The target is a phasin family protein from Aeromonas.

Target sequence: MMNMDVIKSFTEQMQGFAAPLTRYNQLLASNIEQLTRLQLASANAYAELGLNQLQAVGKVQDAQSLAALGQQFKEELDALTADGIKKSTGKA

Starting nanobody, numbered sequentially along the chain: QVQLQESGGGLVQAGGSLRLSCAASGSITRFSNMGWYRQAPGKQREFVAISLSRLTLYAGSVKGRFTISRDNAKNTVYLQMNSLEPEDTAVYYCNVESGGLEYWGQGTQVTVSA

Folding the sequences together gives this model.
């Protein structure tokens, strides 16, 4: 048989768990949002580089310029990968 | 969604110099290609120069006379034009390539008199 004192005590115990559980959920959601934003920012940067590089190919008029364009693309890809590794280690 | 504003055009005698500027507003990144085209009366628009993040490219007709540079902090690209010749007379257009799209300025007139 449940009386009002037992119901009140149970309610107070459940309320005592709600704050720390809410806190954990907020921290988890914040971490997921941050990771998602970093992943989207990285994908957008690679896409931007690739699209802009493709547009530049149409302006190349000799083999030396084509080689320079390819080298520039590789250097920017390496830089983006390095930035992505640094940010994904949680230091960002 | 990029807006471009050119400046620096004008009238100059052959052998002279001009410096064009183009300020970009909107969605520009360090990977955006910023450059210049020109169109003389009765001719098609032709490539002049473009600045990528680590490389510049020039049309053969302007190599050694024109220099492109950019200031990424101001989203501005410059074209220093030296040893100008009457055949350089044209409307010069700023061009930005970003996200697979092209954006164009209104153009600035450059006139080189003999």
């Amino acid at each position: 048989m449940m009386n009002m004192d037992v119901i009140k005590s149970f309610t107070e115990q459940m309320q005592g768990f709600a704050a720390p559980l809410t806190r954990y959920n907020q921290l988890l959601a914040s971490n997921i949002e941050q990771l998602t934003r970093l992943q989207l920012a990285s994908a957008n940067a690679y896409a931007e580089l690739g699209l802009n590089q493709l547009q530049a190919v149409g302006k190349v008029q000799d083999a030396q310029s084509l080689a320079a364009l390819g080298q520039q693309f590789k250097e920017e890809l390496d830089a983006l990968t390095a930035d992505g590794i640094k940010k994904s280690t949680g230091k960002a | 969604q990029v807006q471009l504003q050119e400046s620096g055009g004008g009238l100059v005698q052959a052998g002279g110099s001009l410096r064009l500027s183009c300020a970009a507003s909107g969605s520009i990144t360090r990977f955006s290609n910023m450059g210049w085209y020109r169109q003389a009366p009765g001719k098609q628009r032709e490539f002049v120069a473009i600045s990528l993040s680590r490389l510049t490219l020039y049309a053969g007709s302007v190599k050694g006379r024109f220099t492109i540079s950019r200031d990424n902090a101001k989203n501005t690209v410059y074209l220093q034009m030296n040893s100008l010749e009457p055949e350089d007379t044209a409307v010069y257009y700023c061009n930005v390539e970003s996200g697979g799209l092209e954006y164009w300025g209104q153009g600035t007139q450059v006139t080189v008199s003999a």

Nothing here is measured experimentally: all structures and effects on binding are computational predictions.

## Trial 1: S53N, R54T and G99I

The binder with S53N, R54T and G99I is predicted to underperform the starting design, which remains the working design. In CDR2, S53 hydrogen-bonds to target Q72 and E76, while R54 lies along Q72, E75 and E76 and forms a salt bridge with E76. In CDR3, the backbone of G99 bonds to target E48 and N52. The mutant cannot be placed reliably. Removing a positive charge from an acidic patch is a plausible cost, but the three effects cannot be separated.

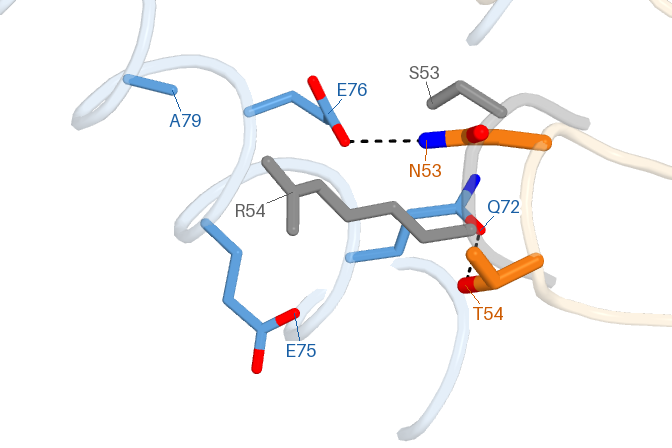
R54T and S53N near target Q72, E75 and E76, with old side chains gray, new ones orange and target residues blue. These views use one predicted model apiece and draw its polar contacts as dashes; the text goes by what most predictions agree on, which may be fewer bonds.

## Trial 2: T29S, S53T and L101S

With T29S, S53T and L101S, predicted affinity improves, and this becomes the working design. T29 in CDR1 only grazes target E48, whereas S29 hydrogen-bonds to it. In CDR3, the marginal contact of L101 with target Q55 gives way to a backbone hydrogen bond from S101. T53 retains a hydroxyl and the bonds to target Q72 and E76. Small polar residues seem to suit these polar partners, though the credit belongs to the set.

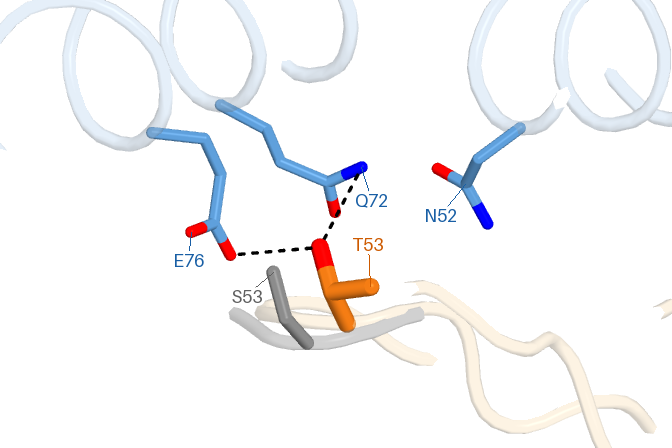
S53T beside target N52, Q72 and E76.

## Trial 3: E97Y and S98L

Carrying E97Y and S98L, the nanobody is expected to bind more weakly than the working design, so neither is kept. E97 in CDR3 rests against target Q55 and forms a salt bridge with K59, while S98 only brushes Q55. No dependable model of the new complex emerges. Tyrosine lacks the charge that complements lysine, which may account for some of the loss.

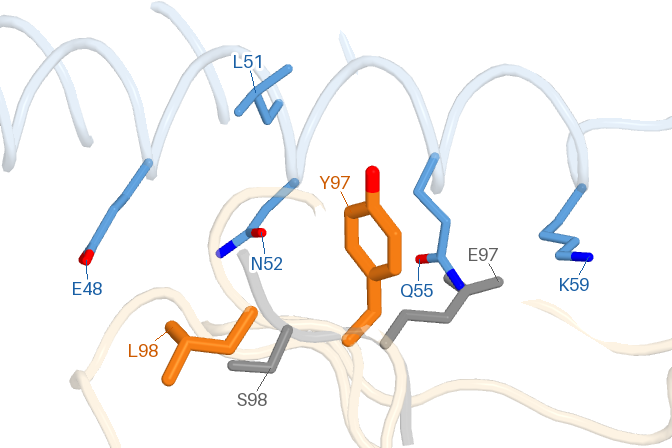
E97Y and S98L near target N52, Q55 and K59.

## Trial 4: I50M and L55G

The binder with I50M and L55G is predicted to fall far short of the working design, and both are dropped. These CDR2 residues supply nonpolar contact, I50 against target K59 and L55 against A68 and Q72. The mutant's placement is uncertain. Glycine removes a side chain and loosens the backbone, while methionine replaces a compact, branched group with a flexible one. Either could unsettle the fit.

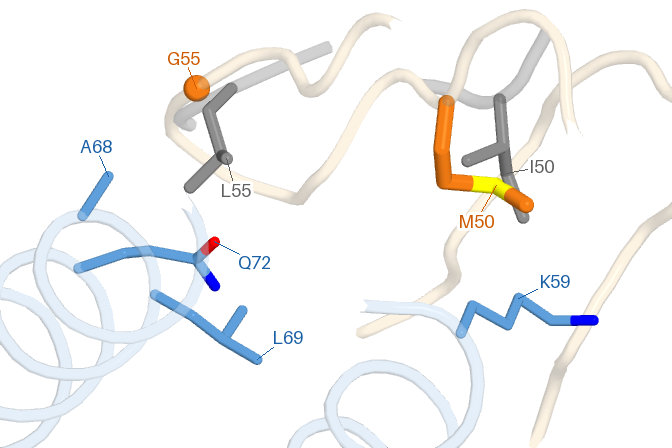
L55G and I50M near target K59, A68, L69 and Q72.

## Trial 5: S32D and I50T

For S32D with I50T, computed affinity declines, and the working design stands. T50 still meets target K59, and position 32 in CDR1 trades a faint contact with target N52 for one with Q55. The whole binder shifts, however. Its L52 and T53 gain contacts around target N52, but S29 loses its bond to E48, and F31 leaves E48 and L49. The weakened CDR1 grip may outweigh the gains.

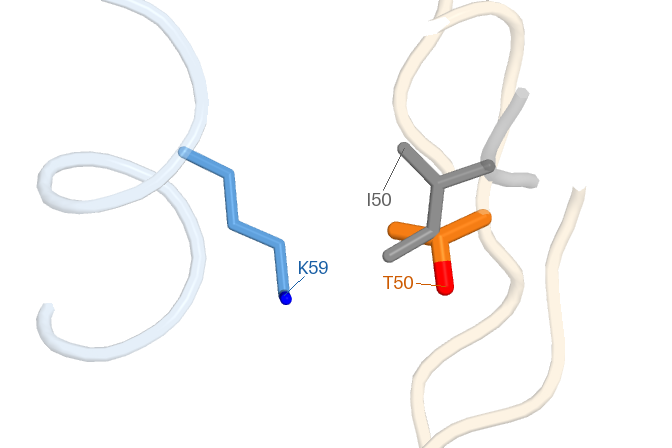
I50T beside target K59.

## Trial 6: S29R, F31W and E102D

Carrying S29R, F31W and E102D, the nanobody is predicted to be a weaker binder, and the set is discarded. S29 hydrogen-bonds to target E48, and F31 sits among target A45, E48, L49, N52, E76 and L80. E102 in CDR3 has no consistent partner. Enlarging two nearby CDR1 residues at once could crowd the site, but without a trustworthy structure the cause stays open.

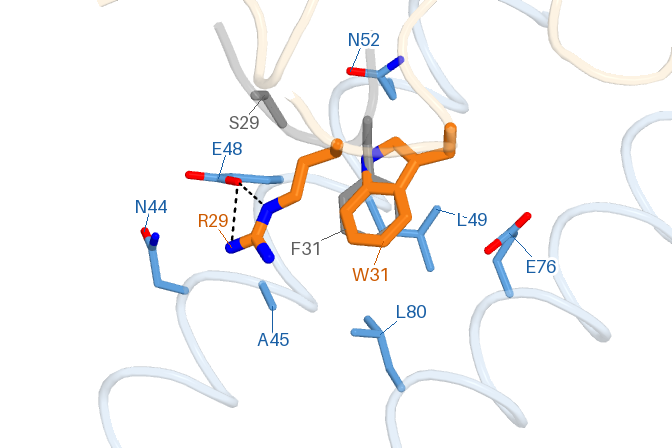
F31W and S29R near target A45, E48, L49, N52, E76 and L80.

## Trial 7: S29T and S101T

The binder with S29T and S101T is predicted to underperform the working design, so both serines stay. Each mutation adds just a methyl group. T29 keeps the hydrogen bond to target E48 and also leans against it, but T101 loses the backbone bond to Q55. Framework residues Y37 and F47 gain contact with target K59, while F31 loses contact with N52 and E76. Branching may nudge the loops out of their preferred fit.

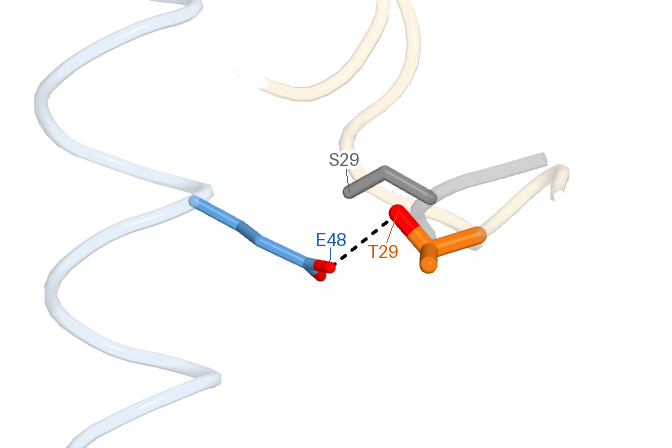
S29T beside target E48.

## Trial 8: F31W and G99R

With F31W and G99R, modelled affinity rises, and the pair enters the working design. W31 keeps the contacts of phenylalanine and adds a hydrogen bond to target E76, something an indole NH can offer and a phenyl ring cannot. G99 scarcely reaches target L51, whereas R99 lies against E48 and forms a salt bridge with it. The binder's T53 loses its side-chain bonds to Q72 and E76 but stays in contact.

Both mutations give an acidic residue a partner, though neither is tested alone. The setback in trial 6 therefore need not reflect tryptophan itself.

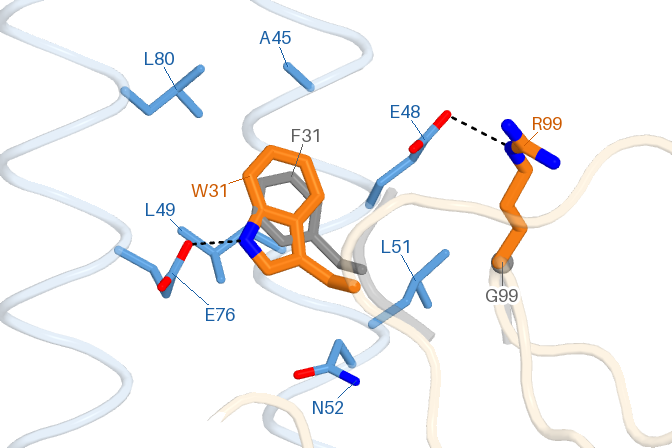
F31W and G99R near target A45, E48, L49, E76 and L80.

## Trial 9: S98Q

Carrying S98Q, the nanobody is expected to bind about as well as the working design, which keeps its serine. Both residues make only glancing contact with target Q55. The longer, uncharged side chain appears to be tolerated without finding a useful partner.

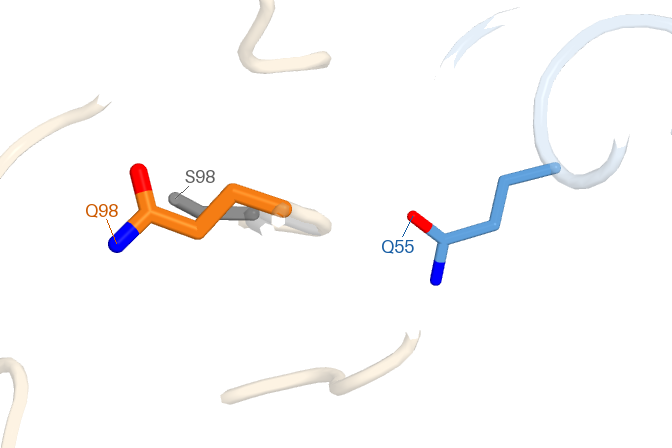
S98Q beside target Q55.

## Trial 10: S29F and N33H

The binder with S29F and N33H is predicted to bind far less well than the working design, and neither is retained. S29 and N33 make CDR1 hydrogen bonds to target E48 and N52, respectively. The mutant has no reliable position on the target. Phenylalanine cannot replace the serine's hydroxyl, and histidine changes the size and bonding geometry at position 33, so both polar links may be at risk.

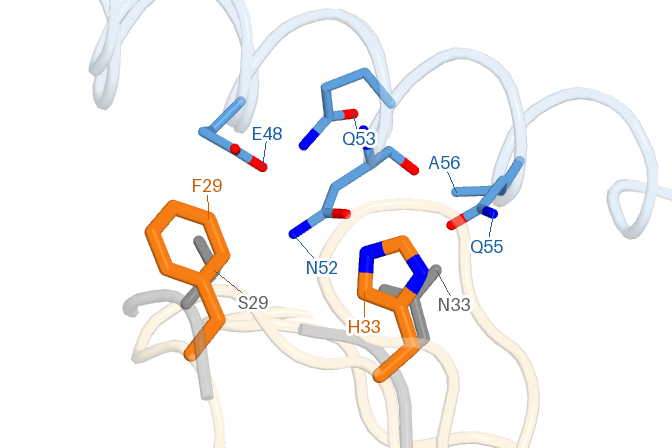
N33H and S29F near target E48, N52 and Q55.

## Trial 11: N33L, T53G and E97L

For N33L, T53G and E97L together, predicted affinity falls, leaving the working design unchanged. L33 exchanges a hydrogen bond to target N52 for nonpolar contact with Q55 and A56. G53 has only a slight contact with target Q72, where threonine nestles against Q72 and E76. L97 still touches target Q55 but cannot form the salt bridge to K59. The binder's R54 also loses its bridge to E76. The new contacts apparently do not repay the lost charge pairs and hydrogen bonds.

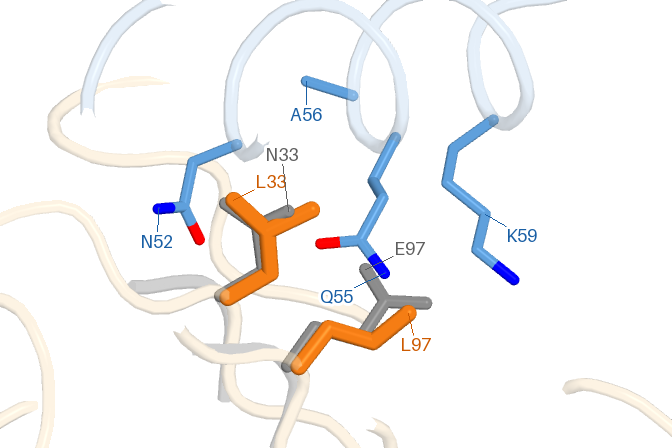
N33L and E97L near target N52, Q55, A56 and K59.

## Trial 12: S98K

Carrying S98K, the nanobody is predicted to be a far weaker binder, so serine stays. S98 hardly meets target Q55, and the lysine variant yields no dependable complex, leaving the loss unexplained by contacts. Since glutamine is tolerated here, the positive charge or extra reach may be responsible.

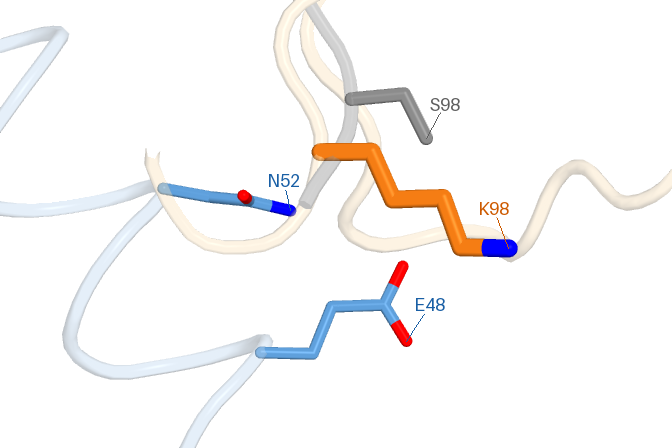
S98K near target E48 and N52.

## Trial 13: E97L

The binder with E97L alone is predicted to trail the working design by a wide margin and is set aside. Its placement is uncertain, but leucine necessarily removes the salt bridge to target K59. Every trial that removes this glutamate fares worse, and this one isolates the position, suggesting that the charge pair matters. Why the same mutation costs less alongside the others in trial 11 is unclear.

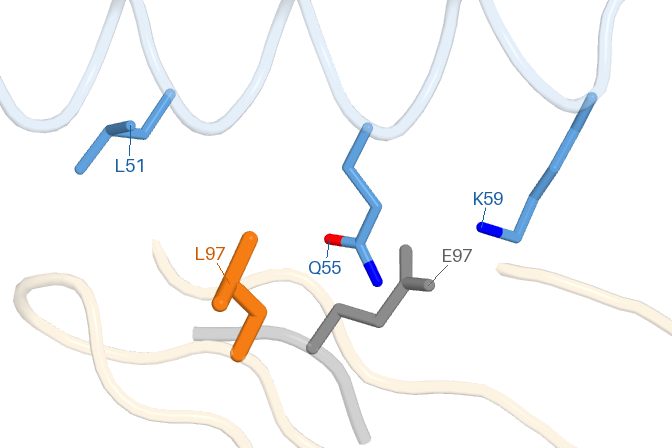
E97L near target L51, Q55 and K59.

## Trial 14: N33L, R54H and L55P

With N33L, R54H and L55P, computed affinity drops sharply, and all three are discarded. N33 bonds to target N52, R54 now forms salt bridges with both E75 and E76, and L55 touches A68. The mutant cannot be positioned with confidence. Histidine is shorter than arginine and mostly neutral, proline constrains the loop, and leucine has no side-chain hydrogen bond to offer. Any of these could contribute.

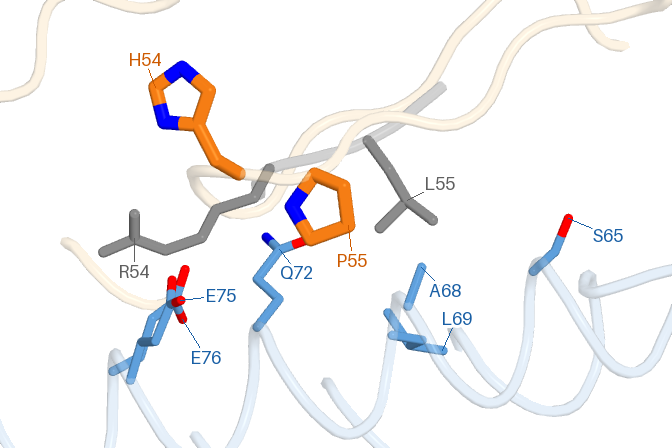
R54H and L55P near target A68, Q72, E75 and E76.

## Trial 15: L52H and G100K

Carrying L52H and G100K, the nanobody is expected to bind much more weakly, and the working design stands. The binder's L52 rests on target A56, while G100 in CDR3 skims L51 and Q55. No reliable structure shows where the replacements go. A polar ring may suit alanine's methyl group poorly, and lysine adds bulk and charge where there was no side chain.

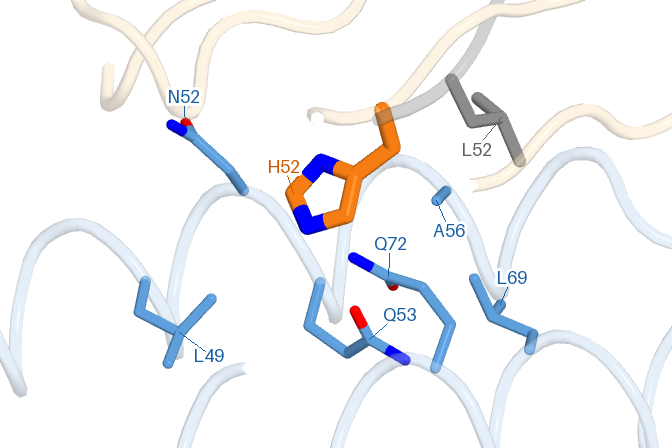
L52H near target N52, A56, L69 and Q72.

## Trial 16: L57Q

The binder with L57Q is predicted to outbind the working design and replaces it. L57 in CDR2 lies against target K59 and V60, while Q57 instead hydrogen-bonds to S65. Nearby, the binder's L52 gains contact with K59, and the backbones of L52 and L55 bond to target Q72, although T53 and R54 give up some packing. This single mutation earns the credit, perhaps because its amide helps seat the loop.

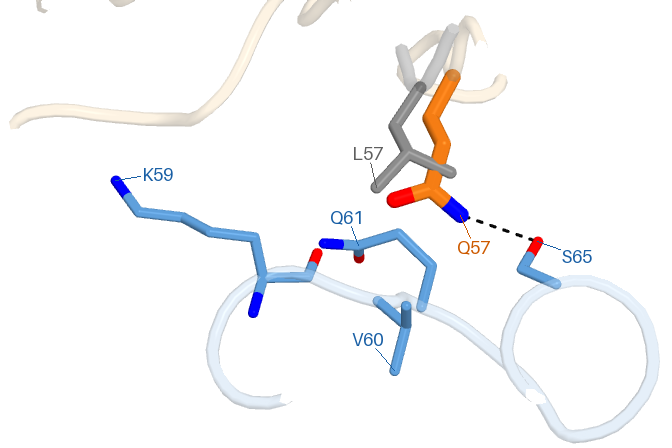
L57Q near target K59, V60 and S65.

## Trial 17: N33Q, I50L and L52T

For N33Q, I50L and L52T, predicted affinity declines steeply, and none is carried forward. N33 bonds to target N52, I50 lies against K59, and the binder's L52 contacts A56 and K59 while its backbone bonds to Q72. The mutant's placement is unresolved. Two of the mutations preserve chemistry but alter reach or branching, and threonine reduces nonpolar surface, so a close fit may be lost.

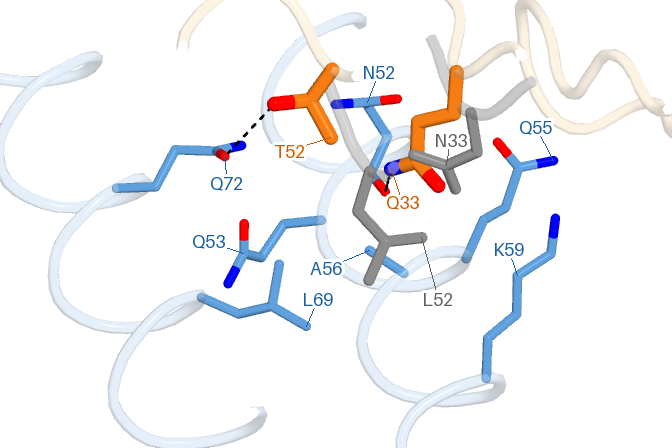
N33Q and L52T near target N52, A56, K59 and Q72.

## Trial 18: S32D

Carrying S32D alone, the nanobody is predicted to be a far weaker binder, and S32 is retained. Serine only grazes target N52. Aspartate hydrogen-bonds to it but brings a negative charge close to target E48. The binder's N33 and T53 lose their own bonds to N52, although R30 gains a salt bridge to E76 and R99 a backbone bond to N52. Repulsion and displaced bonds plausibly outweigh these gains, consistent with the decline in trial 5.

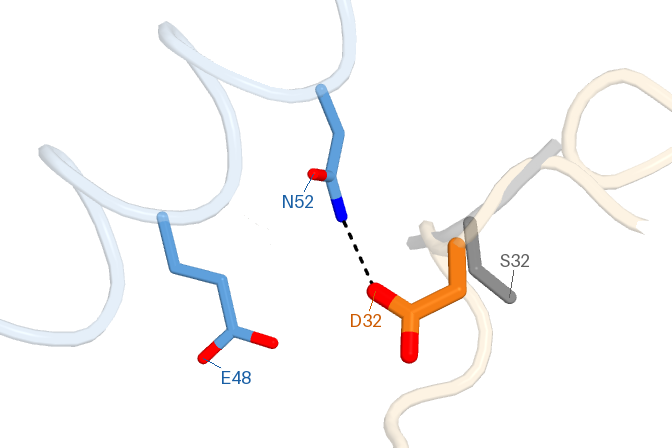
S32D near target E48 and N52.

## The final design

The best design comes from trial 16 and carries T29S, F31W, S53T, L57Q, G99R and L101S. It is predicted to bind far better than the start, with moderate confidence in the modelled interface.

Final sequence: QVQLQESGGGLVQAGGSLRLSCAASGSISRWSNMGWYRQAPGKQREFVAISLTRLTQYAGSVKGRFTISRDNAKNTVYLQMNSLEPEDTAVYYCNVESRGSEYWGQGTQVTVSA

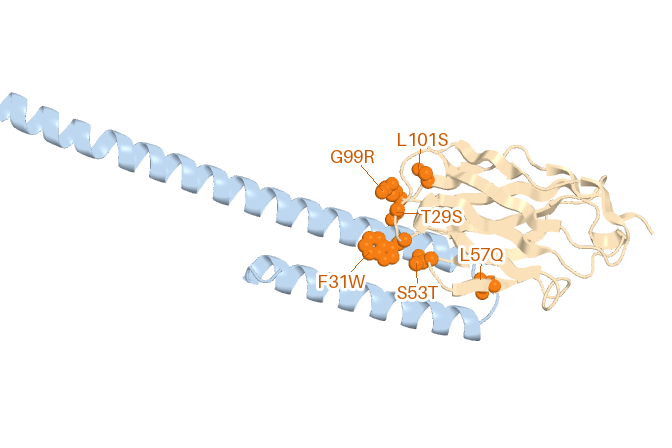
The final complex, with the target pale blue, the binder pale orange and side chains that differ from the start as orange spheres.

On this largely helical surface, the predictions favor matched charges around a few nonpolar contacts. Binder R99 pairs with target E48, R54 with E75 and E76, and E97 with K59, which also engages the binder's Y37, N95 and E102. A large aromatic residue at binder position 31 covers target A45, L49 and L80, with tryptophan also bonding to E76. The aliphatic I50, L52 and L55 cover target K59, A56, A68 and L69.

Among the neutral polar residues, the predictions favor serine at binder position 29 for target E48, N33 and T53 for N52, and glutamine at 57 for S65. Backbone bonds from CDR2 to target Q72, and from G100 and S101 to Q55, complete the fit.

The clearest changes to avoid, each predicted to be costly on its own, are aspartate at binder position 32, leucine in place of E97, and lysine at 98. Evidence from combined mutations also argues, less firmly, against bulk at 29, replacing N33 or R54, and reshaping the aliphatic residues of CDR2 at 50, 52 and 55.